# Minibinder variants against a Rhizobium histidine kinase

The binder covers a surface of a Rhizobium histidine kinase made up of one helix, a strand and part of another helix. Proline, leucine and isoleucine side chains lie there alongside aspartates and glutamates. The 82-residue minibinder meets them mainly through its fourth and fifth helices.

Target sequence: MRLLIVEDEPGIALVIEDVAIDAGFEITGIAGNMSEALQLGSEADIAIIDVRLGDGITGPSIARALFSGFGLGVVYFTMNPDLIASPEERPVVTKPAGPERIVDALSMAAKNARPRTNRVASGHTFH

Starting binder sequence: SLEEAIARGERLAREYTPEEAEELMEDPEGVPEAILILQAYLREAPGNRQARRIAARGAARVASFSPIQLAIWEEVRRRGNQ

All structures and effects on binding described here are computed predictions, not laboratory measurements. The variants form a ranked series in which each design adds a mutation to the reference, meaning the best design so far, and is compared with it. Mutations always refer to binder residues.

## Design 1: p.Ala59Tyr

Ala59, in the binder's fourth helix, only grazes the target's Gly11. With tyrosine in its place, the design scores far above the starting binder and becomes the reference. Tyr59 rests against target Pro10 and Leu14, while binder Ala56 loses contact with target Val15. The ring probably covers nonpolar surface that a methyl group cannot reach.

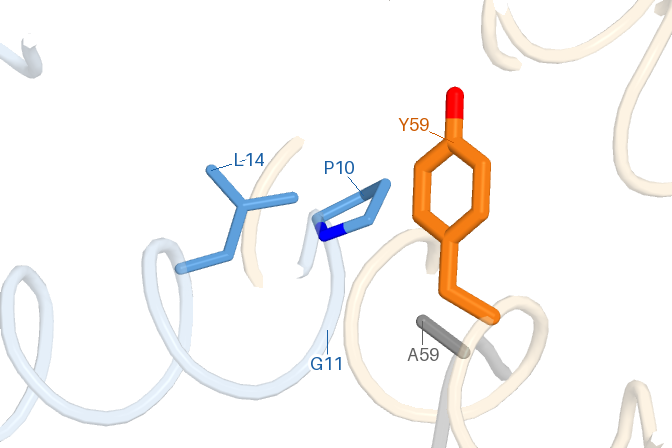
The p.Ala59Tyr site, with the old side chain in gray, the new one in orange, and target Pro10, Gly11 and Leu14 in blue. In every panel, a dashed line is a polar contact in that particular model; the description keeps to bonds found in a majority of the models.

## Design 2: p.Ala63Gly

Ala63 lies in a binder loop and has no lasting contact with the target. Changing it to glycine is predicted to be harmful, so alanine stays. Gly63 does not engage the target either, and the contacts leave the result unexplained. Extra loop flexibility is one possible cost.

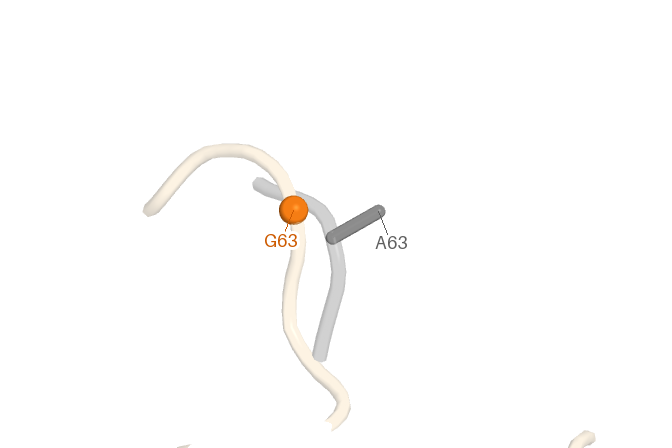
The p.Ala63Gly site, with no target residue near enough to be drawn.

## Design 3: p.Arg49Met

Arg49, in the fourth helix, forms salt bridges with target Asp18 and Asp22 and leans on Ile21. The methionine variant underperforms the reference in silico and is set aside. Met49 still touches Ile21, but an uncharged side chain cannot pair with the aspartates, which likely accounts for the loss.

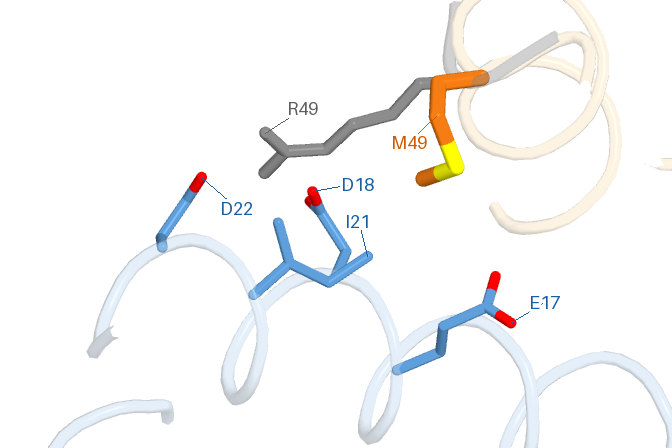
The p.Arg49Met mutation beside target Glu17, Asp18, Ile21 and Asp22.

## Design 4: p.Arg77Val

In the binder's fifth helix, Arg77 lies against target Ile30 and forms a salt bridge with Glu36. The predicted effect of valine is strongly negative, and the reference stands. Val77 keeps the Ile30 contact without the salt bridge, suggesting that nonpolar contact alone is not enough here.

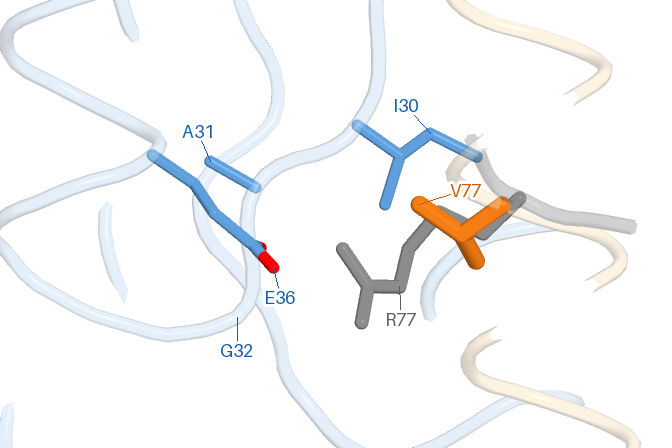
The p.Arg77Val mutation with target Ile30, Ala31, Gly32 and Glu36.

## Design 5: p.Trp73Asp

Trp73, also in the fifth helix, spans target Pro10, Leu14 and Ile30. With aspartate, the modelled interface deteriorates, so tryptophan is retained. Asp73 reaches only Pro10, and binder Arg52 no longer touches target Leu14. A small charged group is presumably a poor cover for this hydrophobic patch.

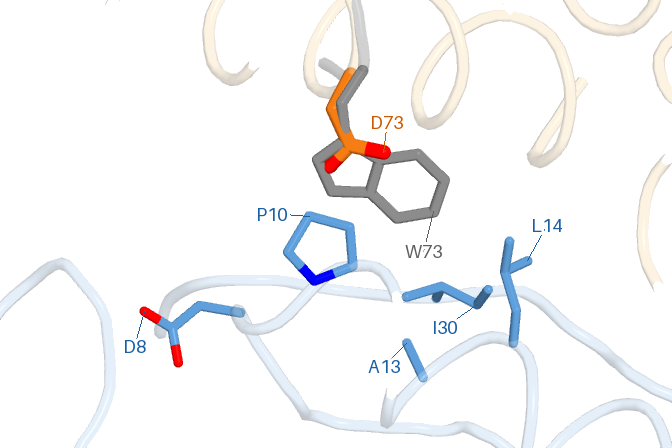
Close-up of p.Trp73Asp, including target Pro10, Leu14 and Ile30.

## Design 6: p.Arg52Thr

From the fourth helix, Arg52 contacts target Leu14 and pairs with the charge of Glu17. The threonine design scores far below the reference and is dropped. Thr52 still meets Leu14, so the missing salt bridge is the likeliest cause.

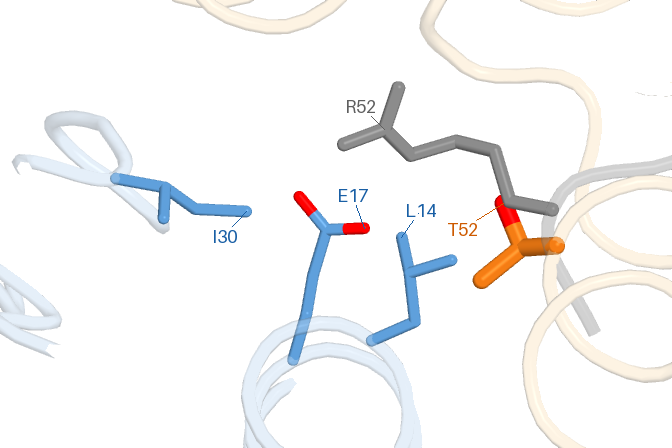
Close-up of p.Arg52Thr with target Leu14, Glu17 and Ile30.

## Design 7: p.Arg49Lys

Lysine replaces the arginine that engages target Asp18, Ile21 and Asp22, preserving its positive charge. The mutation is predicted to be very harmful and is not kept. Lys49 makes no stable contact with the target. Charge alone appears insufficient: arginine's longer reach and broad, hydrogen-bonding guanidinium group may be needed to span the aspartates.

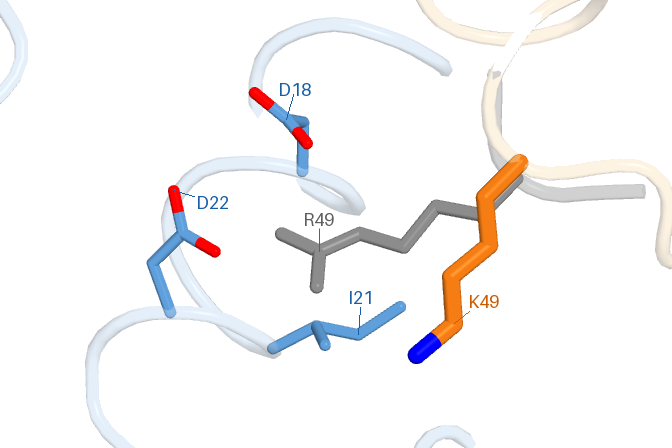
The p.Arg49Lys site facing target Asp18, Ile21 and Asp22.

## Design 8: p.Arg52Leu

Arg52, the partner of target Leu14 and Glu17, becomes leucine, a nonpolar residue well suited to helices. The design heavily underperforms in silico, leaving the reference unchanged. It cannot be placed reliably on the target, so its contacts are unknown. Like threonine, leucine has no charge to offer Glu17, which may explain both results.

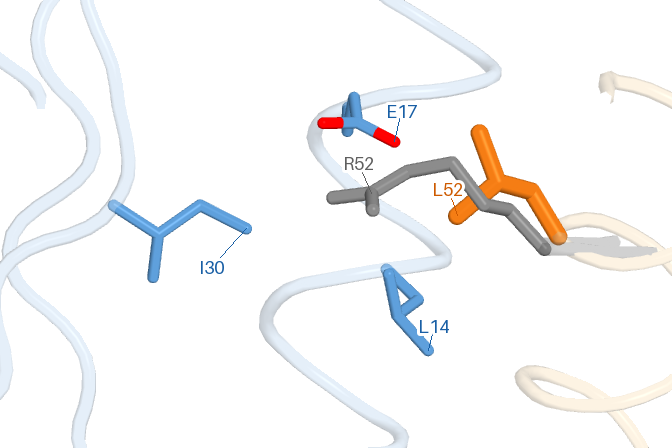
The p.Arg52Leu variant laid onto the reference pose, with target Leu14, Glu17 and Ile30.

## Design 9: p.Arg77Pro

Proline takes the place of Arg77, which touches target Ile30 and Glu36. This design scores far below the reference and is discarded. The prediction settles on no dependable arrangement of the complex. Proline cannot form the salt bridge, and its lack of a backbone amide hydrogen may also disturb the fifth helix.

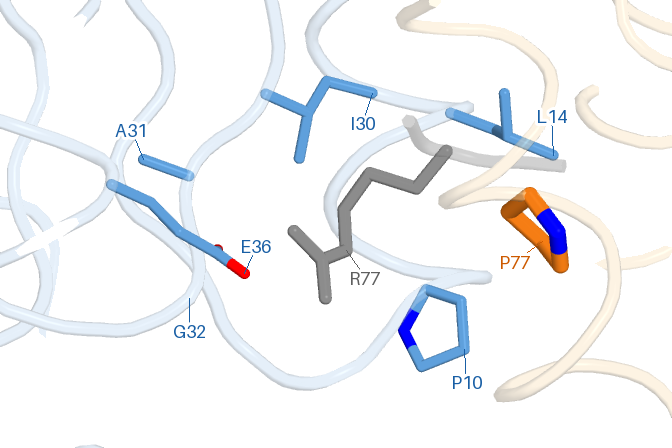
The p.Arg77Pro site, including target Pro10, Leu14, Ile30 and Glu36.

## Design 10: p.Arg77Leu

The same arginine, next to target Ile30 and Glu36, is exchanged for leucine. The predicted effect is large and negative, so Arg77 stays. The binder's placement is too uncertain to assign contacts. Since leucine sits comfortably in helices, the loss of arginine's polar end seems a better common explanation at this position than helix damage.

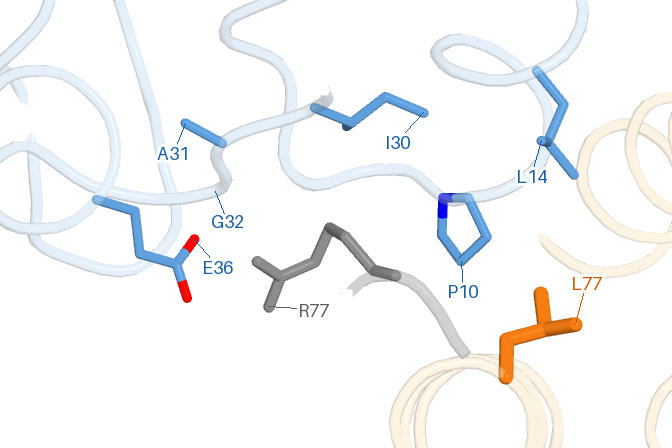
The p.Arg77Leu variant superimposed on the reference pose, including target Ile30 and Glu36.

## Design 11: p.Arg77Glu

Glutamate reverses the charge of Arg77, which rests on target Ile30 and pairs with Glu36. The change is predicted to be highly harmful and is not adopted. No trustworthy binding geometry emerges. In the reference arrangement, Glu77 would face another carboxylate, plausibly turning attraction into repulsion.

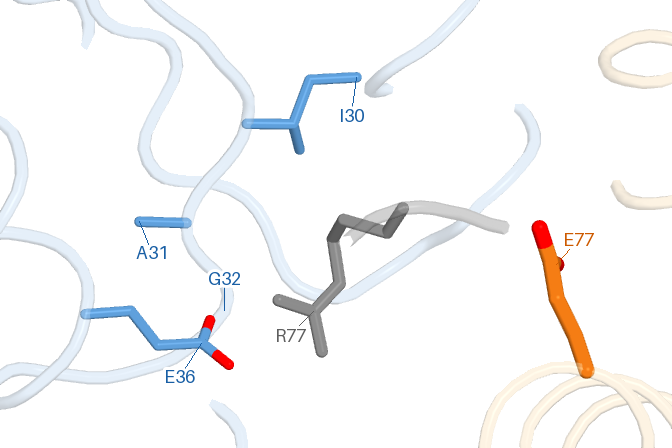
The p.Arg77Glu variant overlaid on the reference pose, with target Ile30, Ala31, Gly32 and Glu36.

## Design 12: p.Asn81Asp

Near the end of the fifth helix, Asn81 touches target Gly29 and hydrogen-bonds to the backbone of Ile30. The similarly shaped aspartate scores far below it, and asparagine is retained. The variant's position on the target is unresolved. Aspartate lacks the amide's hydrogen-bond donor and brings negative charge to an acidic surface, and either could be responsible.

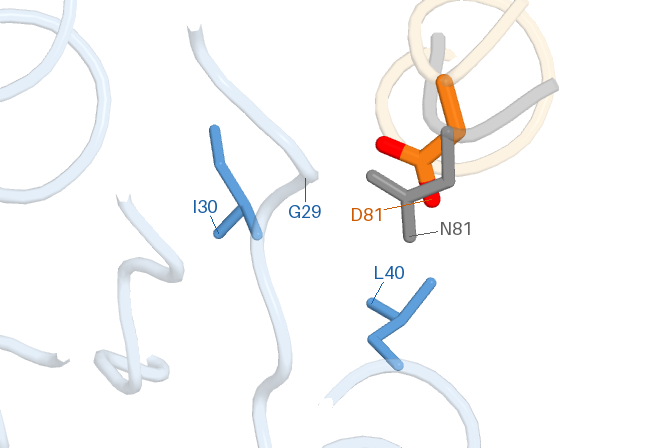
The p.Asn81Asp mutation with target Gly29, Ile30 and Leu40.

## Design 13: p.Arg49Ala

Alanine trims away the side chain that reaches target Asp18, Ile21 and Asp22. The modelled interface deteriorates sharply, and the reference holds. Ala49 has no persistent target contact, and binder Arg52 loses its contact with target Leu14. Methionine's milder penalty may reflect the Ile21 contact that it keeps and that alanine and lysine lose.

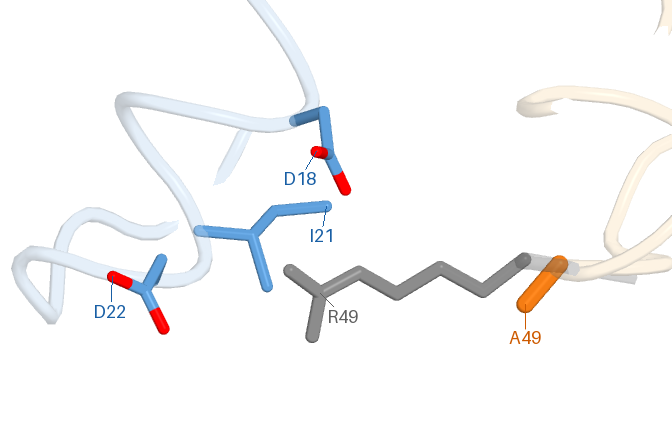
Close-up of p.Arg49Ala with target Asp18, Ile21 and Asp22.

## Design 14: p.Arg52Val

Valine puts a short, branched side chain where Arg52 meets target Leu14 and Glu17. It underperforms in silico by a wide margin and is not carried forward. Like threonine, Val52 touches only Leu14, which again points to the importance of the Glu17 salt bridge.

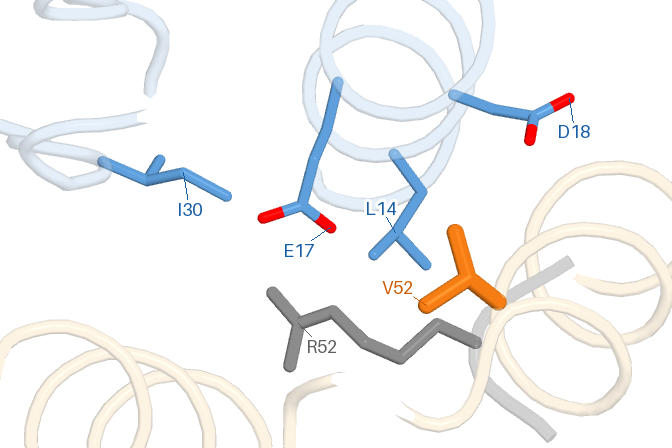
The p.Arg52Val site with target Leu14, Glu17, Asp18 and Ile30.

## Design 15: p.Phe65Leu

Phe65, in the loop between the binder's fourth and fifth helices, sits against target Pro10. Leucine is predicted to be helpful, and this design, which also carries Tyr59, becomes the reference. Leu65 keeps the Pro10 contact, while binder Arg53 loses its salt bridge to target Asp22. These contacts do not explain the gain, though the smaller side chain may fit more easily.

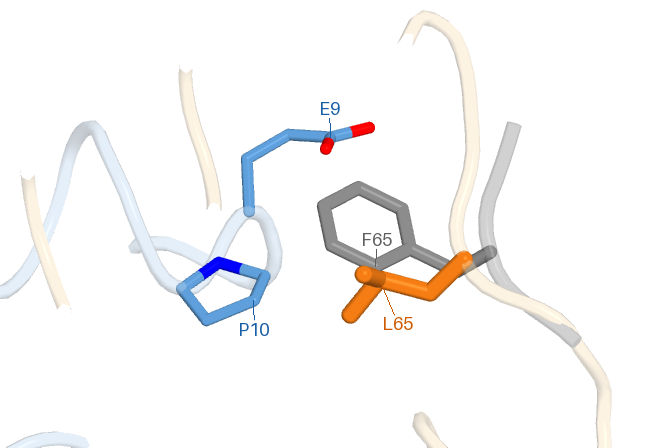
The p.Phe65Leu mutation beside target Glu9 and Pro10.

## Design 16: p.Arg77Tyr

In the new reference, Arg77 hydrogen-bonds to the backbone of target Ile30, besides resting on that residue and pairing with Glu36. Tyrosine has a strongly negative predicted effect and is rejected.

The binder shifts, and Tyr77 lands on target Pro10, which binder Tyr59 and Leu65 no longer touch. Binder Arg49 loses target Asp22, binder Ala56 meets target Asp18, and binder Glu74 presses against the like-charged target Glu9. The rearrangement suggests that Arg77 helps hold the whole binder in register.

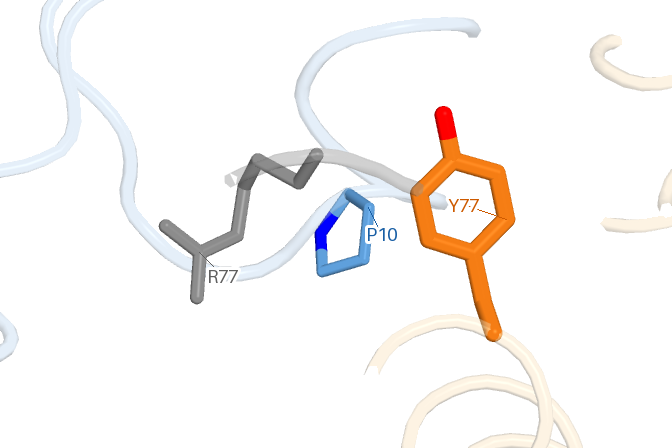
The p.Arg77Tyr site, with the reference binder laid onto the variant's pose and target Pro10 drawn.

## Design 17: p.Ala56Leu

Ala56, in the fourth helix, lies against target Leu14. Enlarged to leucine, it yields a design that scores far below the reference, so alanine stays. Leu56 touches target Leu14 and Val15, and binder Arg53 regains its salt bridge to target Asp22. The added contacts do not account for the result; perhaps the extra bulk hinders a close fit between the helices.

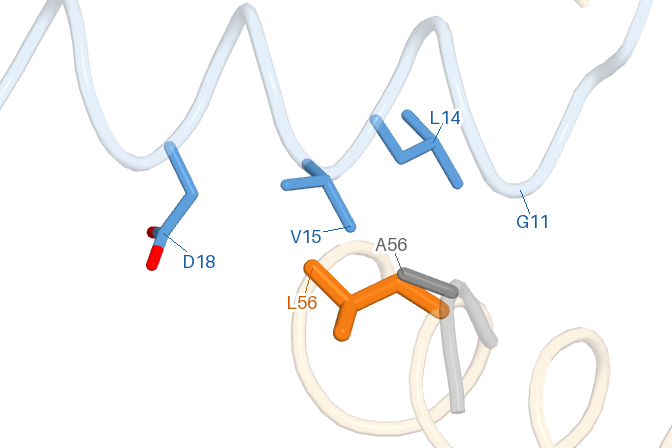
Close-up of p.Ala56Leu with target Gly11, Leu14, Val15 and Asp18.

## Design 18: p.Arg52Ser

Small, polar serine replaces Arg52 opposite target Leu14 and Glu17. The mutation is predicted to be severely harmful, and the reference is unchanged. The modelled complex is too uncertain to interpret. Like the other replacements here, serine cannot form a salt bridge with Glu17, the probable shared weakness.

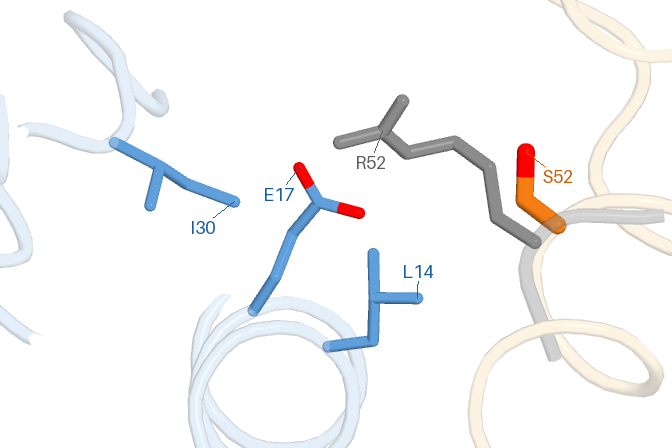
The p.Arg52Ser variant placed on the reference pose, with target Leu14, Glu17 and Ile30.

## Design 19: p.Leu70Arg

Leu70, in the fifth helix, touches target Pro10 in the starting binder but has no consistent contact in the reference. The arginine variant outperforms the reference in silico and replaces it. Arg70 hydrogen-bonds to the backbone of target Asp8 and forms a salt bridge with Glu9. Its length and charge likely let the interface extend onto this acidic loop.

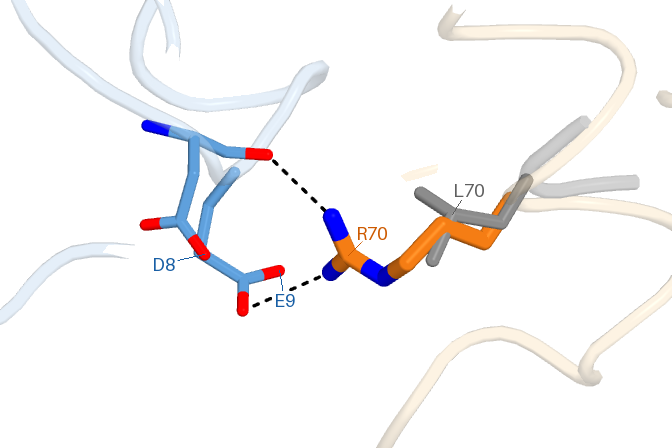
The p.Leu70Arg mutation with target Asp8 and Glu9.

## p.Ala59Tyr, p.Phe65Leu and p.Leu70Arg together

Design 19, carrying these three mutations, is the best of the series. It scores far above the starting binder, and its interface is predicted with confidence.

Final binder sequence: SLEEAIARGERLAREYTPEEAEELMEDPEGVPEAILILQAYLREAPGNRQARRIAARGYARVASLSPIQRAIWEEVRRRGNQ

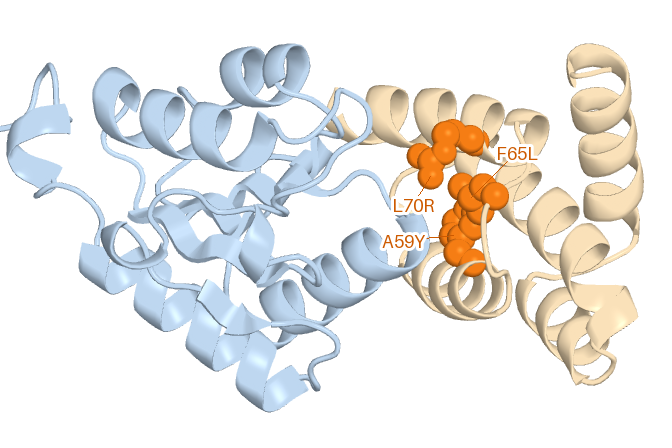
The whole final complex, with the target in pale blue, the binder in pale orange, and binder Tyr59, Leu65 and Arg70 as orange spheres.

## What this target wants from a binder

The predictions favor a hydrophobic center flanked by arginines. At the center, the target's Pro10 and Leu14 suit large aromatic side chains at binder positions 59 and 73. Bulk is not favored everywhere: leucine is preferred to phenylalanine at position 65, and alanine is much preferred to leucine at 56.

Around that center, binder Arg49 pairs with target Asp18 and Asp22, Arg52 with Glu17, Arg70 with Glu9, and Arg77 with Glu36. Binder Arg53 also pairs with target Asp18, though no design tests its contribution. The target's backbone offers further anchors, at Asp8 for binder Arg70 and at Ile30 for binder Arg77 and the neutral amide of Asn81.

The predictions argue against giving up arginine at binder positions 49, 52 or 77, even when nonpolar contact survives or, as with lysine at 49, the charge is conserved. They also disfavor glycine at loop position 63 and acidic side chains at 73, 77 and 81, which face an already acidic target.